Q: The target is a bacterial DUF6916 domain-containing protein: MLEKVEKAMFEPHLGELFQLGSDDAALLQVKLVEVNSLGSKPQENELREPFSLVFKDEQEESLPQGIYALNHEKLGQLDIFLVPIGPAREDGFLYEAVFA

The starting antibody Fv, numbered sequentially along each chain, is: VH: QVQLVQSGGEVKKPGASVKVSCKASGYTLTQHFISWVRQAPGQGLEWMGWILAVMDMTNYEQKFQGRVTMTTDTSTGTAYMELRSLTSDDTAVYYCARLGKRPPGRRGDPLFDVWGQGTTVTVSS VL: DIQLTQSPDSLAVSLGERATINCKSSQSIIRSAFGKDQLAWYQQKPGQPPKLLIYWASYRQSGVPDRFSGSGSGTDFTLTISSLQAEDVAVYYCQQYLNLRYTFGGGTKVDIK

Modelled complex:
Amino acid sequence: MLEKVEKAMFEPHLGELFQLGSDDAALLQVKLVEVNSLGSKPQENELREPFSLVFKDEQEESLPQGIYALNHEKLGQLDIFLVPIGPAREDGFLYEAVFA
Amino acid sequence: QVQLVQSGGEVKKPGASVKVSCKASGYTLTQHFISWVRQAPGQGLEWMGWILAVMDMTNYEQKFQGRVTMTTDTSTGTAYMELRSLTSDDTAVYYCARLGKRPPGRRGDPLFDVWGQGTTVTVSS
Amino acid sequence: DIQLTQSPDSLAVSLGERATINCKSSQSIIRSAFGKDQLAWYQQKPGQPPKLLIYWASYRQSGVPDRFSGSGSGTDFTLTISSLQAEDVAVYYCQQYLNLRYTFGGGTKVDIK
């Protein structure tokens, strides 16, 4: 499942809103603010270019590191490992999801 | 106490493989990135890659792509790094290191906050 | 990937005096979304693994004495030990961590003069 998602699927959605949820409930609405490469496509296995997504929440509170459901109207739902990475430059808090 | 304890030193011949273990205690191994970093005698630190076991993901430094495999055994809480096709240039101390877990709140990401004690691998004819 | 160049390779400083270590990145390592340099400093004593001192270029890790300070931005960074103690004899490394890919500088050995 996660091996099917690629960096290019998210690039058109920079600046768009996504929903984060957990087993318990929908938690946050977040904005996709970065799509980053994490290196060259692995020659071994030939899977995909590793990448990360950075999301911004307007709240200054952070979610703990862990697995969340990420939802988008057009992309559907996927499970992600979300890492809080710190306060944003202006307002809000930043999170990173890694796809390798 | 959060600790990473590595397997003992090894002597290998050129062309062989080595598999170094890193046993985690005091935290859940699968929910943190584990990096491997090596240091040749008298030289600096060199990052080799990381594994995030909960998502079955790895990311290797280009120099090691194709020669390194990083894995975990979740039942024992142990991470492994296997380096194949060894040469004398692979003689080094190999460290495992954890990327620190961020607490909730307004904090930056600590980097490698816990390191193993190191495993010396010597490659000689 | 991003290269880090440390200078000097070694430094001898009298006890109680200031030690200054420089690190230069081949490109900017600011994470634009939150405007912080993705630069860390580590201390490594003989026979021990590295210990994190500084992150975000200038933020001290918990438990690190305040005589250690980091400064700089963009591509040029400095670690300063304001009053060198005997226990500070070690090799110091800068490290970039932009995009979860890591590069270390070559290290700077600090000794008592």
């Amino acid at each position: 499942m996660l091996e099917k998602v690629e960096k290019a699927m998210f690039e058109p959605h920079l600046g768009e809103l996504f929903q984060l949820g957990s087993d318990d409930a929908a938690l946050l609405q977040v904005k996709l603010v970065e799509v980053n490469s994490l290196g060259s496509k692995p020659q071994e296995n030939e899977l995909r270019e590793p990448f990360s997504l950075v999301f911004k929440d307007e709240q200054e509170e952070s979610l703990p590191q862990g697995i969340y459901a990420l939802n988008h109207e057009k992309l559907g739902q996927l499970d992600i490992f979300l890492v809080p990475i710190g306060p944003a430059r202006e307002d809000g808090f930043l999170y990173e999801a890694v796809f390798a | 106490q959060v600790q990473l304890v590595q397997s003992g030193g090894e002597v290998k011949k050129p062309g062989a493989s080595v598999k170094v273990s890193c046993k985690a205690s005091g935290y859940t191994l699968t929910q943190h990135f584990i990096s491997w970093v090596r240091q040749a005698p008298g030289q600096g630190l060199e990052w080799m890659g990381w594994i995030l076991a909960v998502m079955d993901m790895t990311n290797y430094e280009q120099k090691f792509q194709g020669r390194v495999t990083m894995t975990t055994d979740t039942s024992t809480g142990t991470a492994y790094m296997e380096l194949r096709s060894l040469t004398s240039d692979d003689t080094a101390v190999y460290y495992c290191a954890r990327l620190g877990k961020r607490p909730p709140g307004r904090r930056g990401d600590p980097l490698f906050d816990v390191w193993g004690q190191g495993t010396t691998v010597t490659v000689s004819s | 990937d991003i290269q880090l160049t440390q200078s000097p390779d070694s430094l001898a400083v009298s006890l109680g005096e200031r030690a200054t270590i420089n690190c230069k990145s081949s490109q900017s390592i600011i994470r634009s979304a939150f405007g912080k340099d993705q630069l860390a400093w580590y201390q490594q004593k003989p026979g021990q693994p590295p210990k994190l001192l500084i992150y975000w270029a200038s933020y001290r890790q918990s438990g690190v004495p305040d005589r250690f300070s980091g400064s700089g931005s963009g591509t040029d960074f400095t670690l300063t030990i304001s009053s060198l103690q005997a226990e500070d004899v070690a090799v110091y490394y800068c490290q970039q961590y932009l995009n979860l890919r890591y590069t270390f500088g070559g290290g700077t050995k600090v000794d008592i003069k």

All structures and binding effects here come from computation, not measurement.

What is the predicted consequence of swapping light-chain Leu100 to Asn for target engagement?

A: Probably no change. This CDR-L3 leucine only grazes the target's Glu96 and Val98. Asparagine adds a hydrogen bond to Glu96, but light-chain Arg31 loses its salt bridge to the target's Glu34, perhaps cancelling the gain. The starting design remains the incumbent, the best so far.

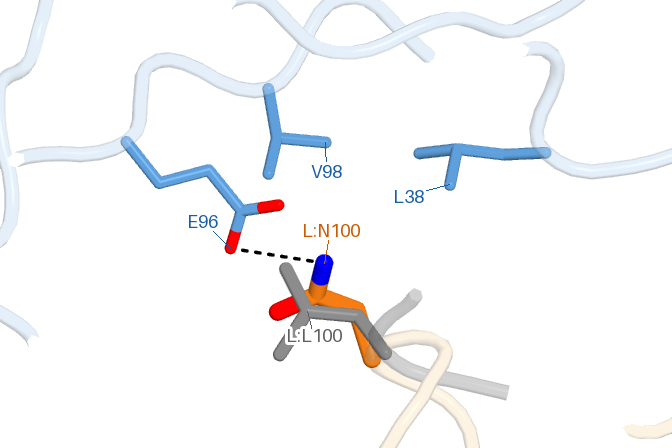
Light-chain Leu100 to Asn, with the old side chain gray, the new one orange and the target's Leu38, Glu96 and Val98 blue. Each close-up shows one of several predicted models, with close polar atoms joined by dashes; only those that persist from model to model count as bonds in the text.

Q: How do heavy-chain Met55 to Glu and Pro104 to Ala together affect binding strength?

A: Predicted strength falls sharply. Met55, in CDR-H2, nestles against the target's Leu2, Ile67, Ile80 and Phe81, while Pro104, in CDR-H3, makes no lasting contact. The variant has no reliable docked arrangement. A charge in that greasy patch is the likelier cause, though the swaps are not separated.

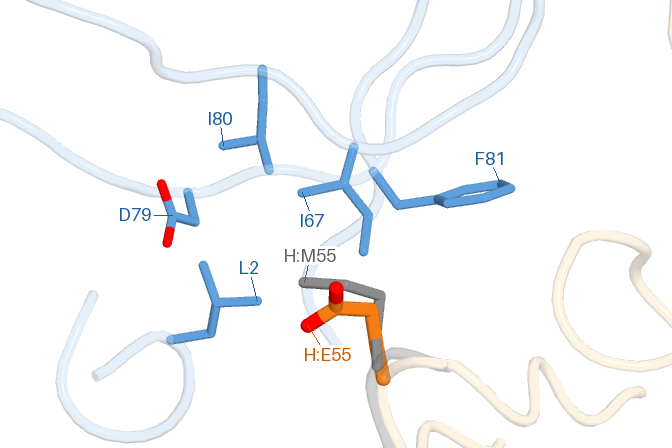
Heavy-chain Met55 to Glu, with the target's Leu2, Ile67, Asp79, Ile80 and Phe81.

Q: Should heavy-chain Met55 to Val be avoided?

A: Yes, predicted binding drops steeply, and the antibody's placement becomes uncertain. Hydrophobicity alone is apparently not enough: short, branched valine probably cannot reach the four target residues that the long, flexible methionine touches.

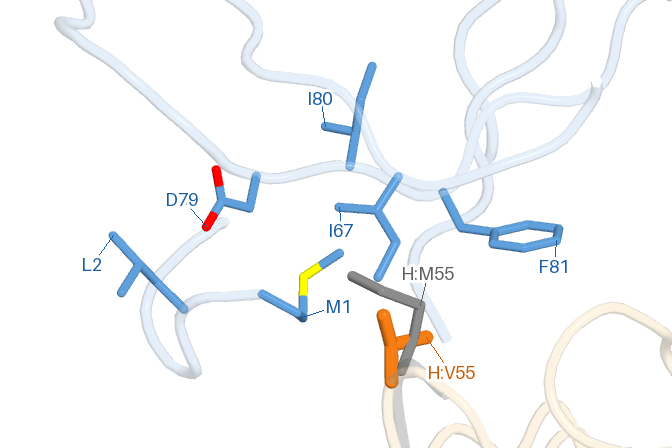
Heavy-chain Met55 to Val, with the target's Met1, Leu2, Ile67, Asp79, Ile80 and Phe81.

Q: Does the heavy-chain Asn59 to Ser variant outperform the incumbent?

A: No, predicted performance is on par. In CDR-H2, Asn59 hydrogen-bonds to the backbone of the target's Leu38, whereas serine merely brushes its Ala100. Other contacts come and go, including a new hydrogen bond from light-chain Asn99 to the target's Glu96, so the original bond seems dispensable. Asn59 stays.

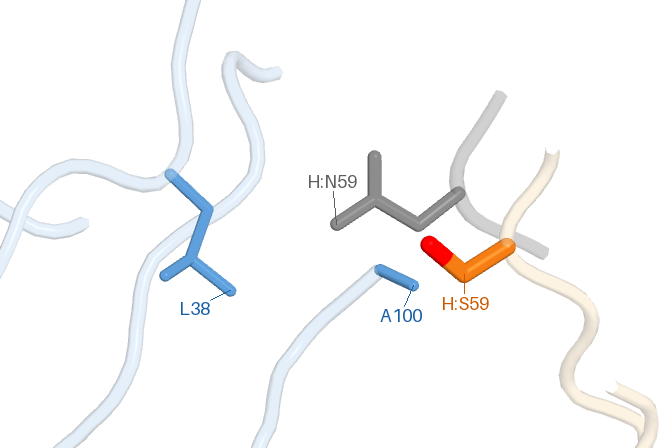
Heavy-chain Asn59 to Ser, with the target's Leu38 and Ala100.

Q: What would heavy-chain Phe33 to Val do to engagement?

A: Probably weaken it greatly. This CDR-H1 ring lies against Phe81 and Val98 on the target's strands, and with valine no convincing complex emerges. The smaller side chain presumably leaves a gap over that hydrophobic surface.

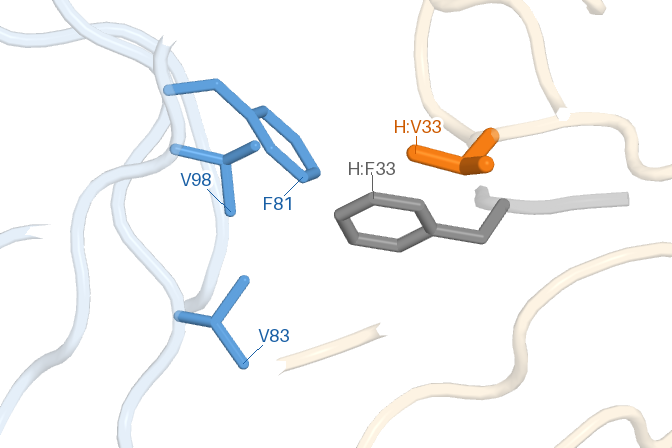
Heavy-chain Phe33 to Val, with the target's Phe81, Val83 and Val98.

Q: What is the impact of heavy-chain Gly108 to Pro on binding strength?

A: Predicted strength is essentially unaffected. The CDR-H3 glycine hardly reaches the target's Ile85, while proline rests against Pro84, Ile85 and Gly86. However, heavy-chain Arg102 stops packing against the target's Pro84, so the loop may simply be trading contacts. The incumbent stands.

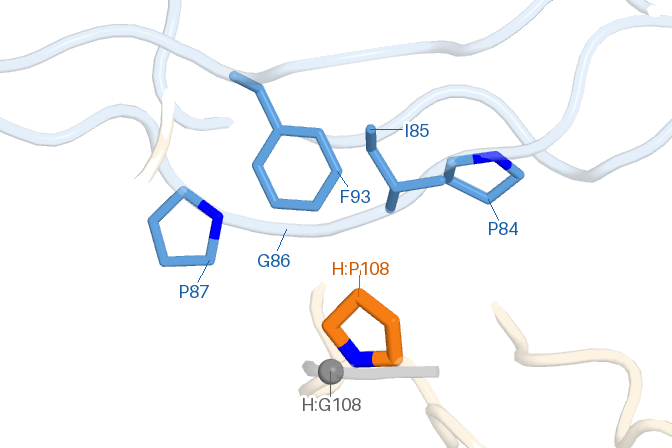
Heavy-chain Gly108 to Pro, with the target's Pro84, Ile85, Gly86, Pro87 and Phe93.

Q: Should the pairing of light-chain Arg31 to Tyr and Arg101 to Glu be avoided?

A: Yes, modelled binding is far weaker. Arg31, in CDR-L1, forms salt bridges with the target's Glu34 and Glu96. Arg101, in CDR-L3, touches its Leu38 and Gly39 and hydrogen-bonds to the Leu38 backbone. The variant cannot be placed with confidence. Losing two positive charges and adding a negative one near an acidic patch may explain this, but neither swap can be blamed individually.

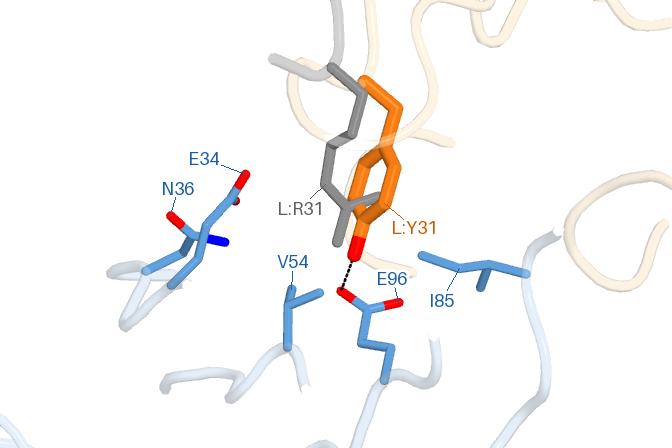
Light-chain Arg31 to Tyr, with the target's Glu34, Asn36, Val54, Ile85 and Glu96.

Q: Does a variant with heavy-chain Leu52 to Phe and Val54 to Ile beat the incumbent?

A: No, it is predicted to underperform. Both original CDR-H2 residues press against the target's Phe81, and the enlarged pair yields no trustworthy docking. Crowding is plausible, though this variant cannot show which swap is responsible.

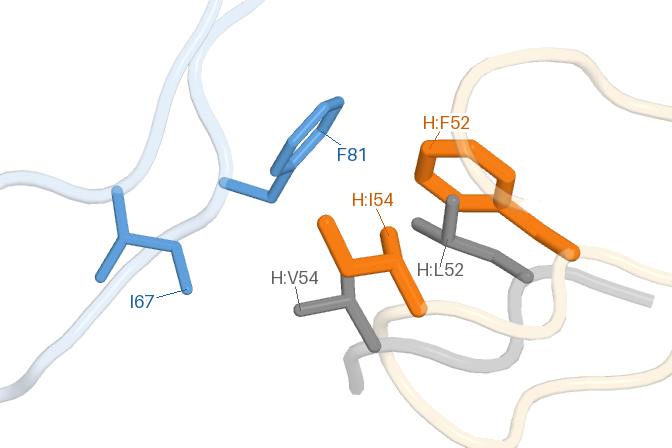
Heavy-chain Leu52 to Phe and Val54 to Ile, with the target's Ile67 and Phe81.

Q: What follows for engagement from light-chain Leu100 to Trp?

A: Probably stronger engagement. Where leucine barely reaches, tryptophan spreads across the target's Leu38, Val83, Glu96 and Val98 and hydrogen-bonds to Glu96. Asparagine also bonds to Glu96 without benefit, so the broad ring's packing is the likely advantage. Despite a few lost contacts elsewhere, this variant becomes the incumbent.

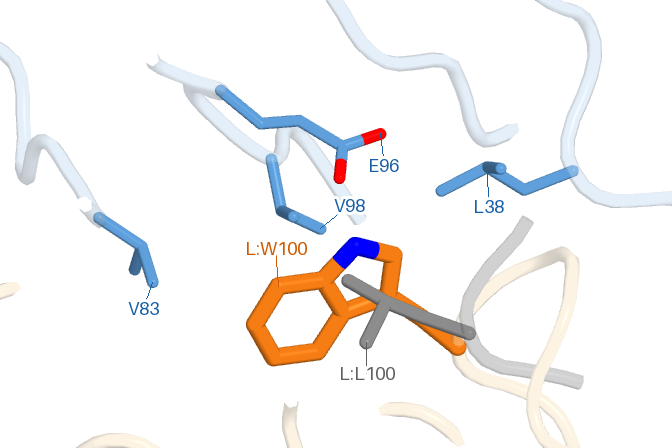
Light-chain Leu100 to Trp, with the target's Leu38, Val83, Glu96 and Val98.

Q: How does heavy-chain Leu52 to Tyr affect binding strength?

A: Computed strength decreases severely. Leucine sits against the target's Phe81, but with tyrosine the prediction settles on no dependable binding mode. As in the earlier pair containing phenylalanine, a rigid ring may fit this spot poorly.

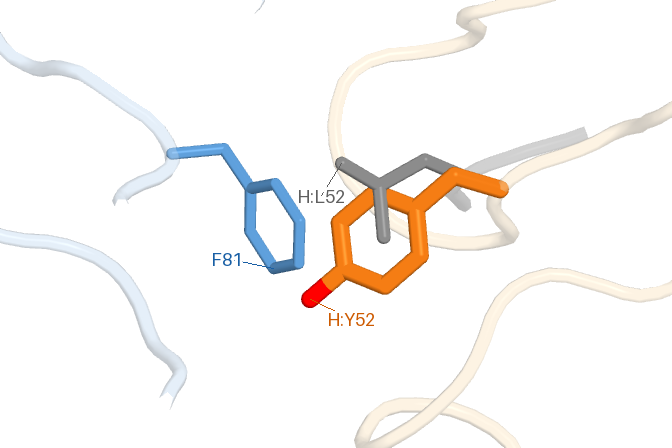
Heavy-chain Leu52 to Tyr, with the target's Phe81.

Q: Should light-chain Ala33 to Thr be avoided?

A: Not necessarily; it is predicted to be neutral. This CDR-L1 alanine touches the target's Leu94, and its backbone hydrogen-bonds to Glu34 and the Arg89 backbone. Threonine keeps the Arg89 bond and otherwise just leans on Glu34. The preserved backbone link may explain the tolerance. Ala33 is retained.

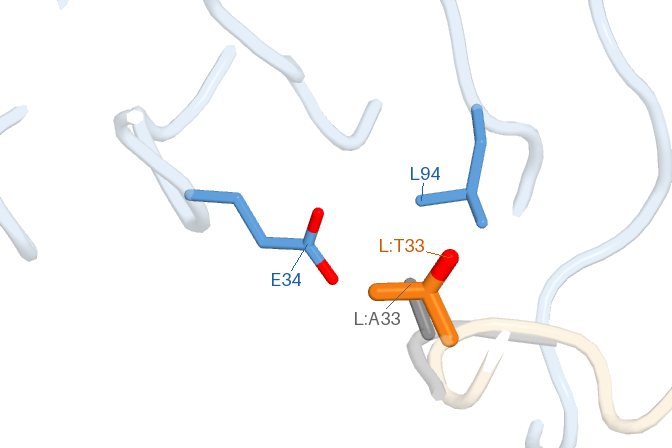
Light-chain Ala33 to Thr, with the target's Glu34 and Leu94.

Q: Does the heavy-chain Trp50 to Arg variant outperform the incumbent?

A: No, it is predicted to fall far short. The CDR-H2 tryptophan covers the target's Val98 and Ala100, whereas arginine finds no stable partner, and heavy-chain Met57 loses touch with the target's Phe99. A flexible, charged side chain seems a poor substitute for a broad ring on this nonpolar surface.

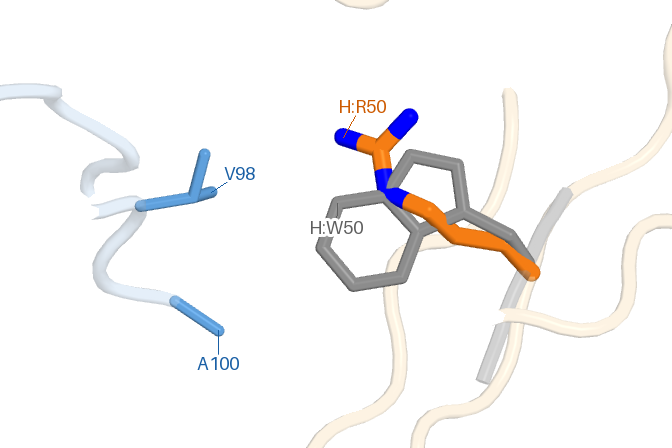
Heavy-chain Trp50 to Arg, with the target's Val98 and Ala100.

Q: What consequence is expected from heavy-chain Lys101 to Thr?

A: Probably stronger engagement. The CDR-H3 lysine lies against the target's Gln65, which threonine touches only lightly. Light-chain Trp56 gains contact with the target's Gly86, while light-chain Ala33 loses its bond to the target's Arg89. These contacts do not clearly explain the improvement. The variant takes over as incumbent, carrying light-chain Trp100 with it.

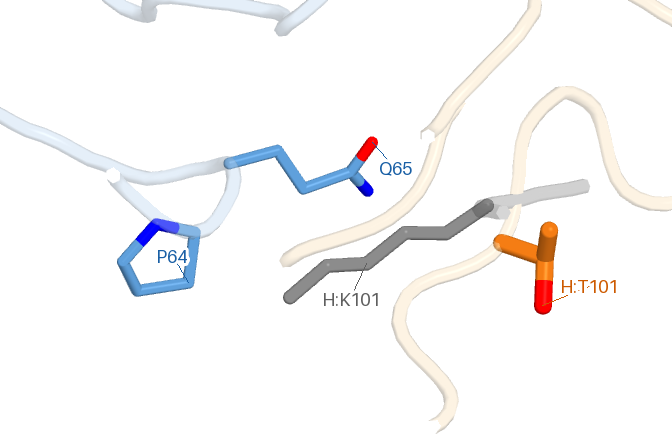
Heavy-chain Lys101 to Thr, with the target's Pro64 and Gln65.

Q: What is the joint impact of heavy-chain Asp109 to Ser and light-chain Phe34 to Leu?

A: Predicted binding strength increases. In CDR-H3, Asp109 skims the target's Pro84 and Ile85, and serine makes no consistent contact. In CDR-L1, leucine keeps phenylalanine's contacts with the target's Ile85 and Leu94 but exchanges Ala88 for Gly86. Light-chain Ala33 also regains its backbone bond to the target's Arg89. A better loop fit or the removal of a poorly paired charge could be responsible, so neither swap gets sole credit. Both enter the incumbent.

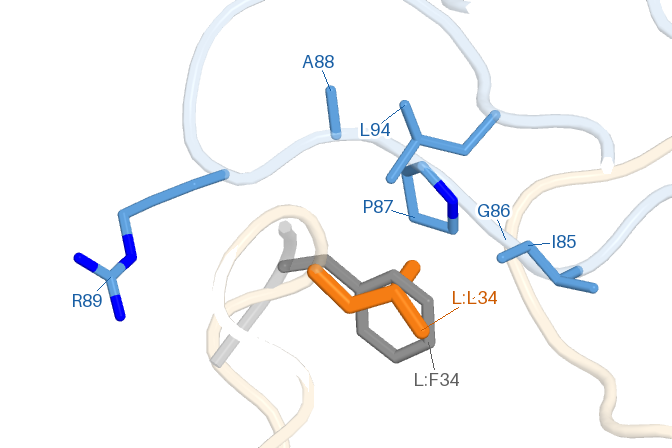
Light-chain Phe34 to Leu, with the target's Ile85, Gly86, Pro87, Ala88, Arg89 and Leu94.

Q: Should light-chain Ser32 to Glu be avoided?

A: Not necessarily; modelled binding is about the same. This CDR-L1 serine now only brushes the target's Glu34 and Arg89. Glutamate grazes Arg89 without forming a salt bridge, so it probably has little to gain or lose. The incumbent keeps serine.

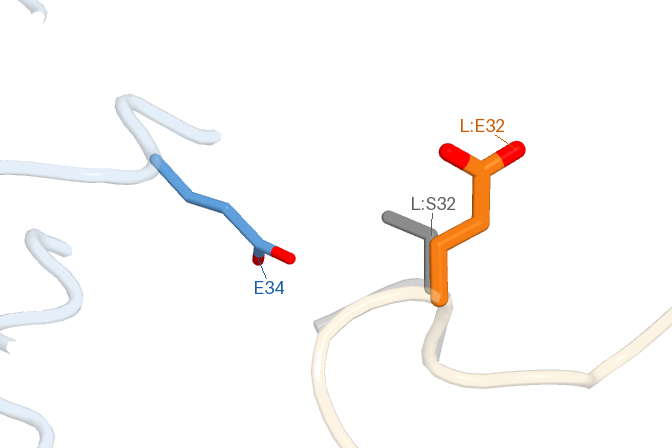
Light-chain Ser32 to Glu, with the target's Glu34.

Q: Does heavy-chain Leu52 to Phe, on its own, improve on the incumbent?

A: No, it is predicted to do much worse. Phenylalanine still meets the target's Phe81, but heavy-chain Val54 loses that same partner and heavy-chain Met55 loses the target's Ile67. New contacts with the target's Leu38 do not compensate. The ring seems to displace its neighbours, consistent with the other aromatic variants here.

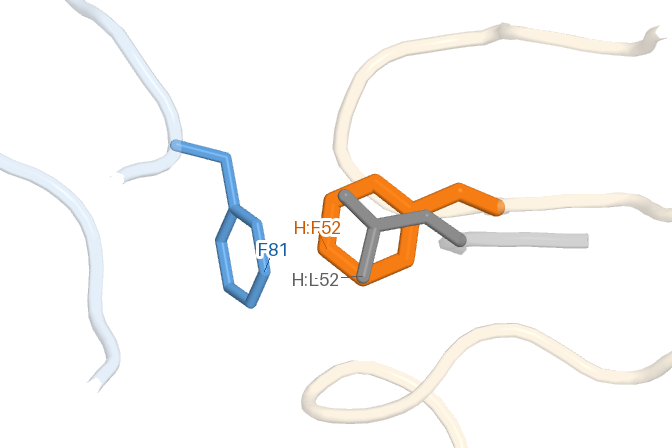
Heavy-chain Leu52 to Phe, with the target's Phe81.

Q: What would heavy-chain Gly108 to Ser with light-chain Arg31 to Lys do to engagement?

A: Probably leave it unchanged. Serine adds a hydrogen bond to the backbone of the target's Pro84, where glycine only skims Ile85. Lysine preserves arginine's salt bridge to the target's Glu96, suggesting that either positive side chain can serve. Neither swap is carried forward.

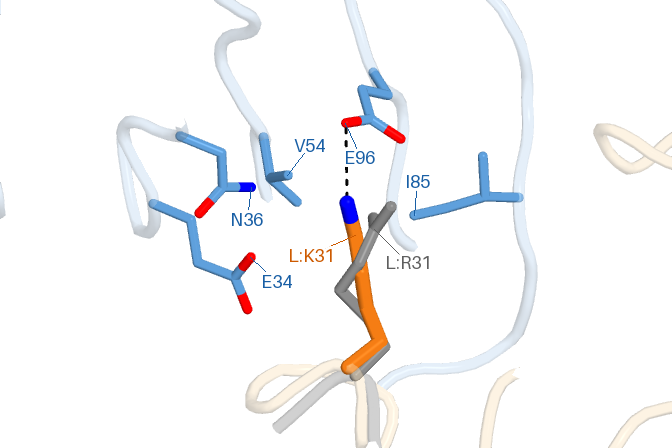
Light-chain Arg31 to Lys, with the target's Glu34, Asn36, Val54, Ile85 and Glu96.

Q: How does heavy-chain Val54 to Ile alone affect binding strength?

A: Predicted strength is much the same, and the incumbent stays. Both side chains lie against the target's Ile67 and Phe81, so there appears to be room for one more carbon. This points to heavy-chain Leu52 to Phe as the problem in the earlier pair, although the background has since changed.

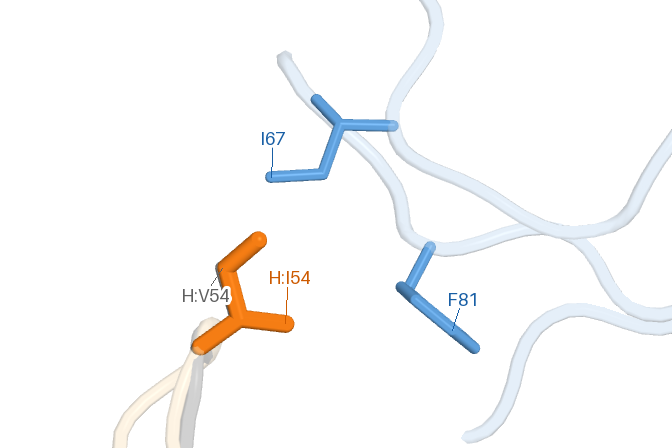
Heavy-chain Val54 to Ile, with the target's Ile67 and Phe81.

Q: Which design is best overall?

A: The incumbent, combining light-chain Leu100 to Trp and Phe34 to Leu with heavy-chain Lys101 to Thr and Asp109 to Ser. It is predicted to bind far better than the start, with a confidently modelled interface.

Its sequence is: VH: QVQLVQSGGEVKKPGASVKVSCKASGYTLTQHFISWVRQAPGQGLEWMGWILAVMDMTNYEQKFQGRVTMTTDTSTGTAYMELRSLTSDDTAVYYCARLGTRPPGRRGSPLFDVWGQGTTVTVSS VL: DIQLTQSPDSLAVSLGERATINCKSSQSIIRSALGKDQLAWYQQKPGQPPKLLIYWASYRQSGVPDRFSGSGSGTDFTLTISSLQAEDVAVYYCQQYLNWRYTFGGGTKVDIK

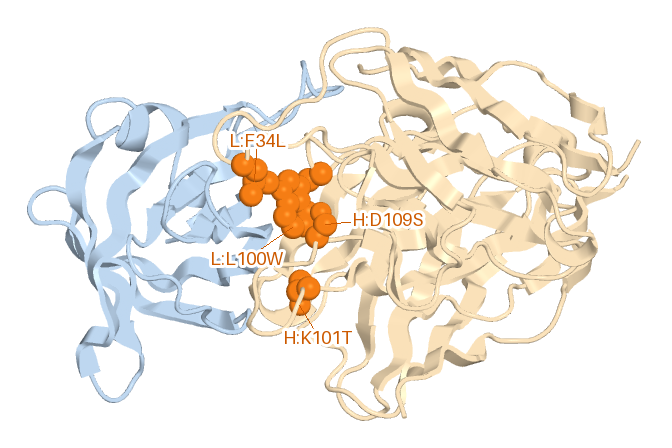
The whole final complex, with the target pale blue, the binder pale orange and side chains that differ from the start as orange spheres.

Q: What does this target want from a binder?

A: The predictions favor closely fitted hydrophobic side chains over the target's Ile67, Phe81 and Val98. On the heavy chain, that means large aromatics at Phe33 and Trp50, leucine at 52, valine or isoleucine at 54, and the long reach of Met55. Light-chain Trp100 extends this cover while hydrogen-bonding to the target's Glu96, which also pairs with arginine or lysine at light-chain 31.

Around that core, the predictions favor threonine over lysine at heavy-chain 101, and light-chain Leu34 against the target's Ile85 and Leu94 in combination with heavy-chain Ser109. Heavy-chain 59 and 108 and light-chain 32 and 33 tolerate the swaps tried, and an extra contact or hydrogen bond does not guarantee a gain.

The predictions argue against shrinking heavy-chain Phe33 or Met55, placing a ring at heavy-chain 52, bringing charge into the hydrophobic core, or removing the positive charges at light-chain 31 and 101 together.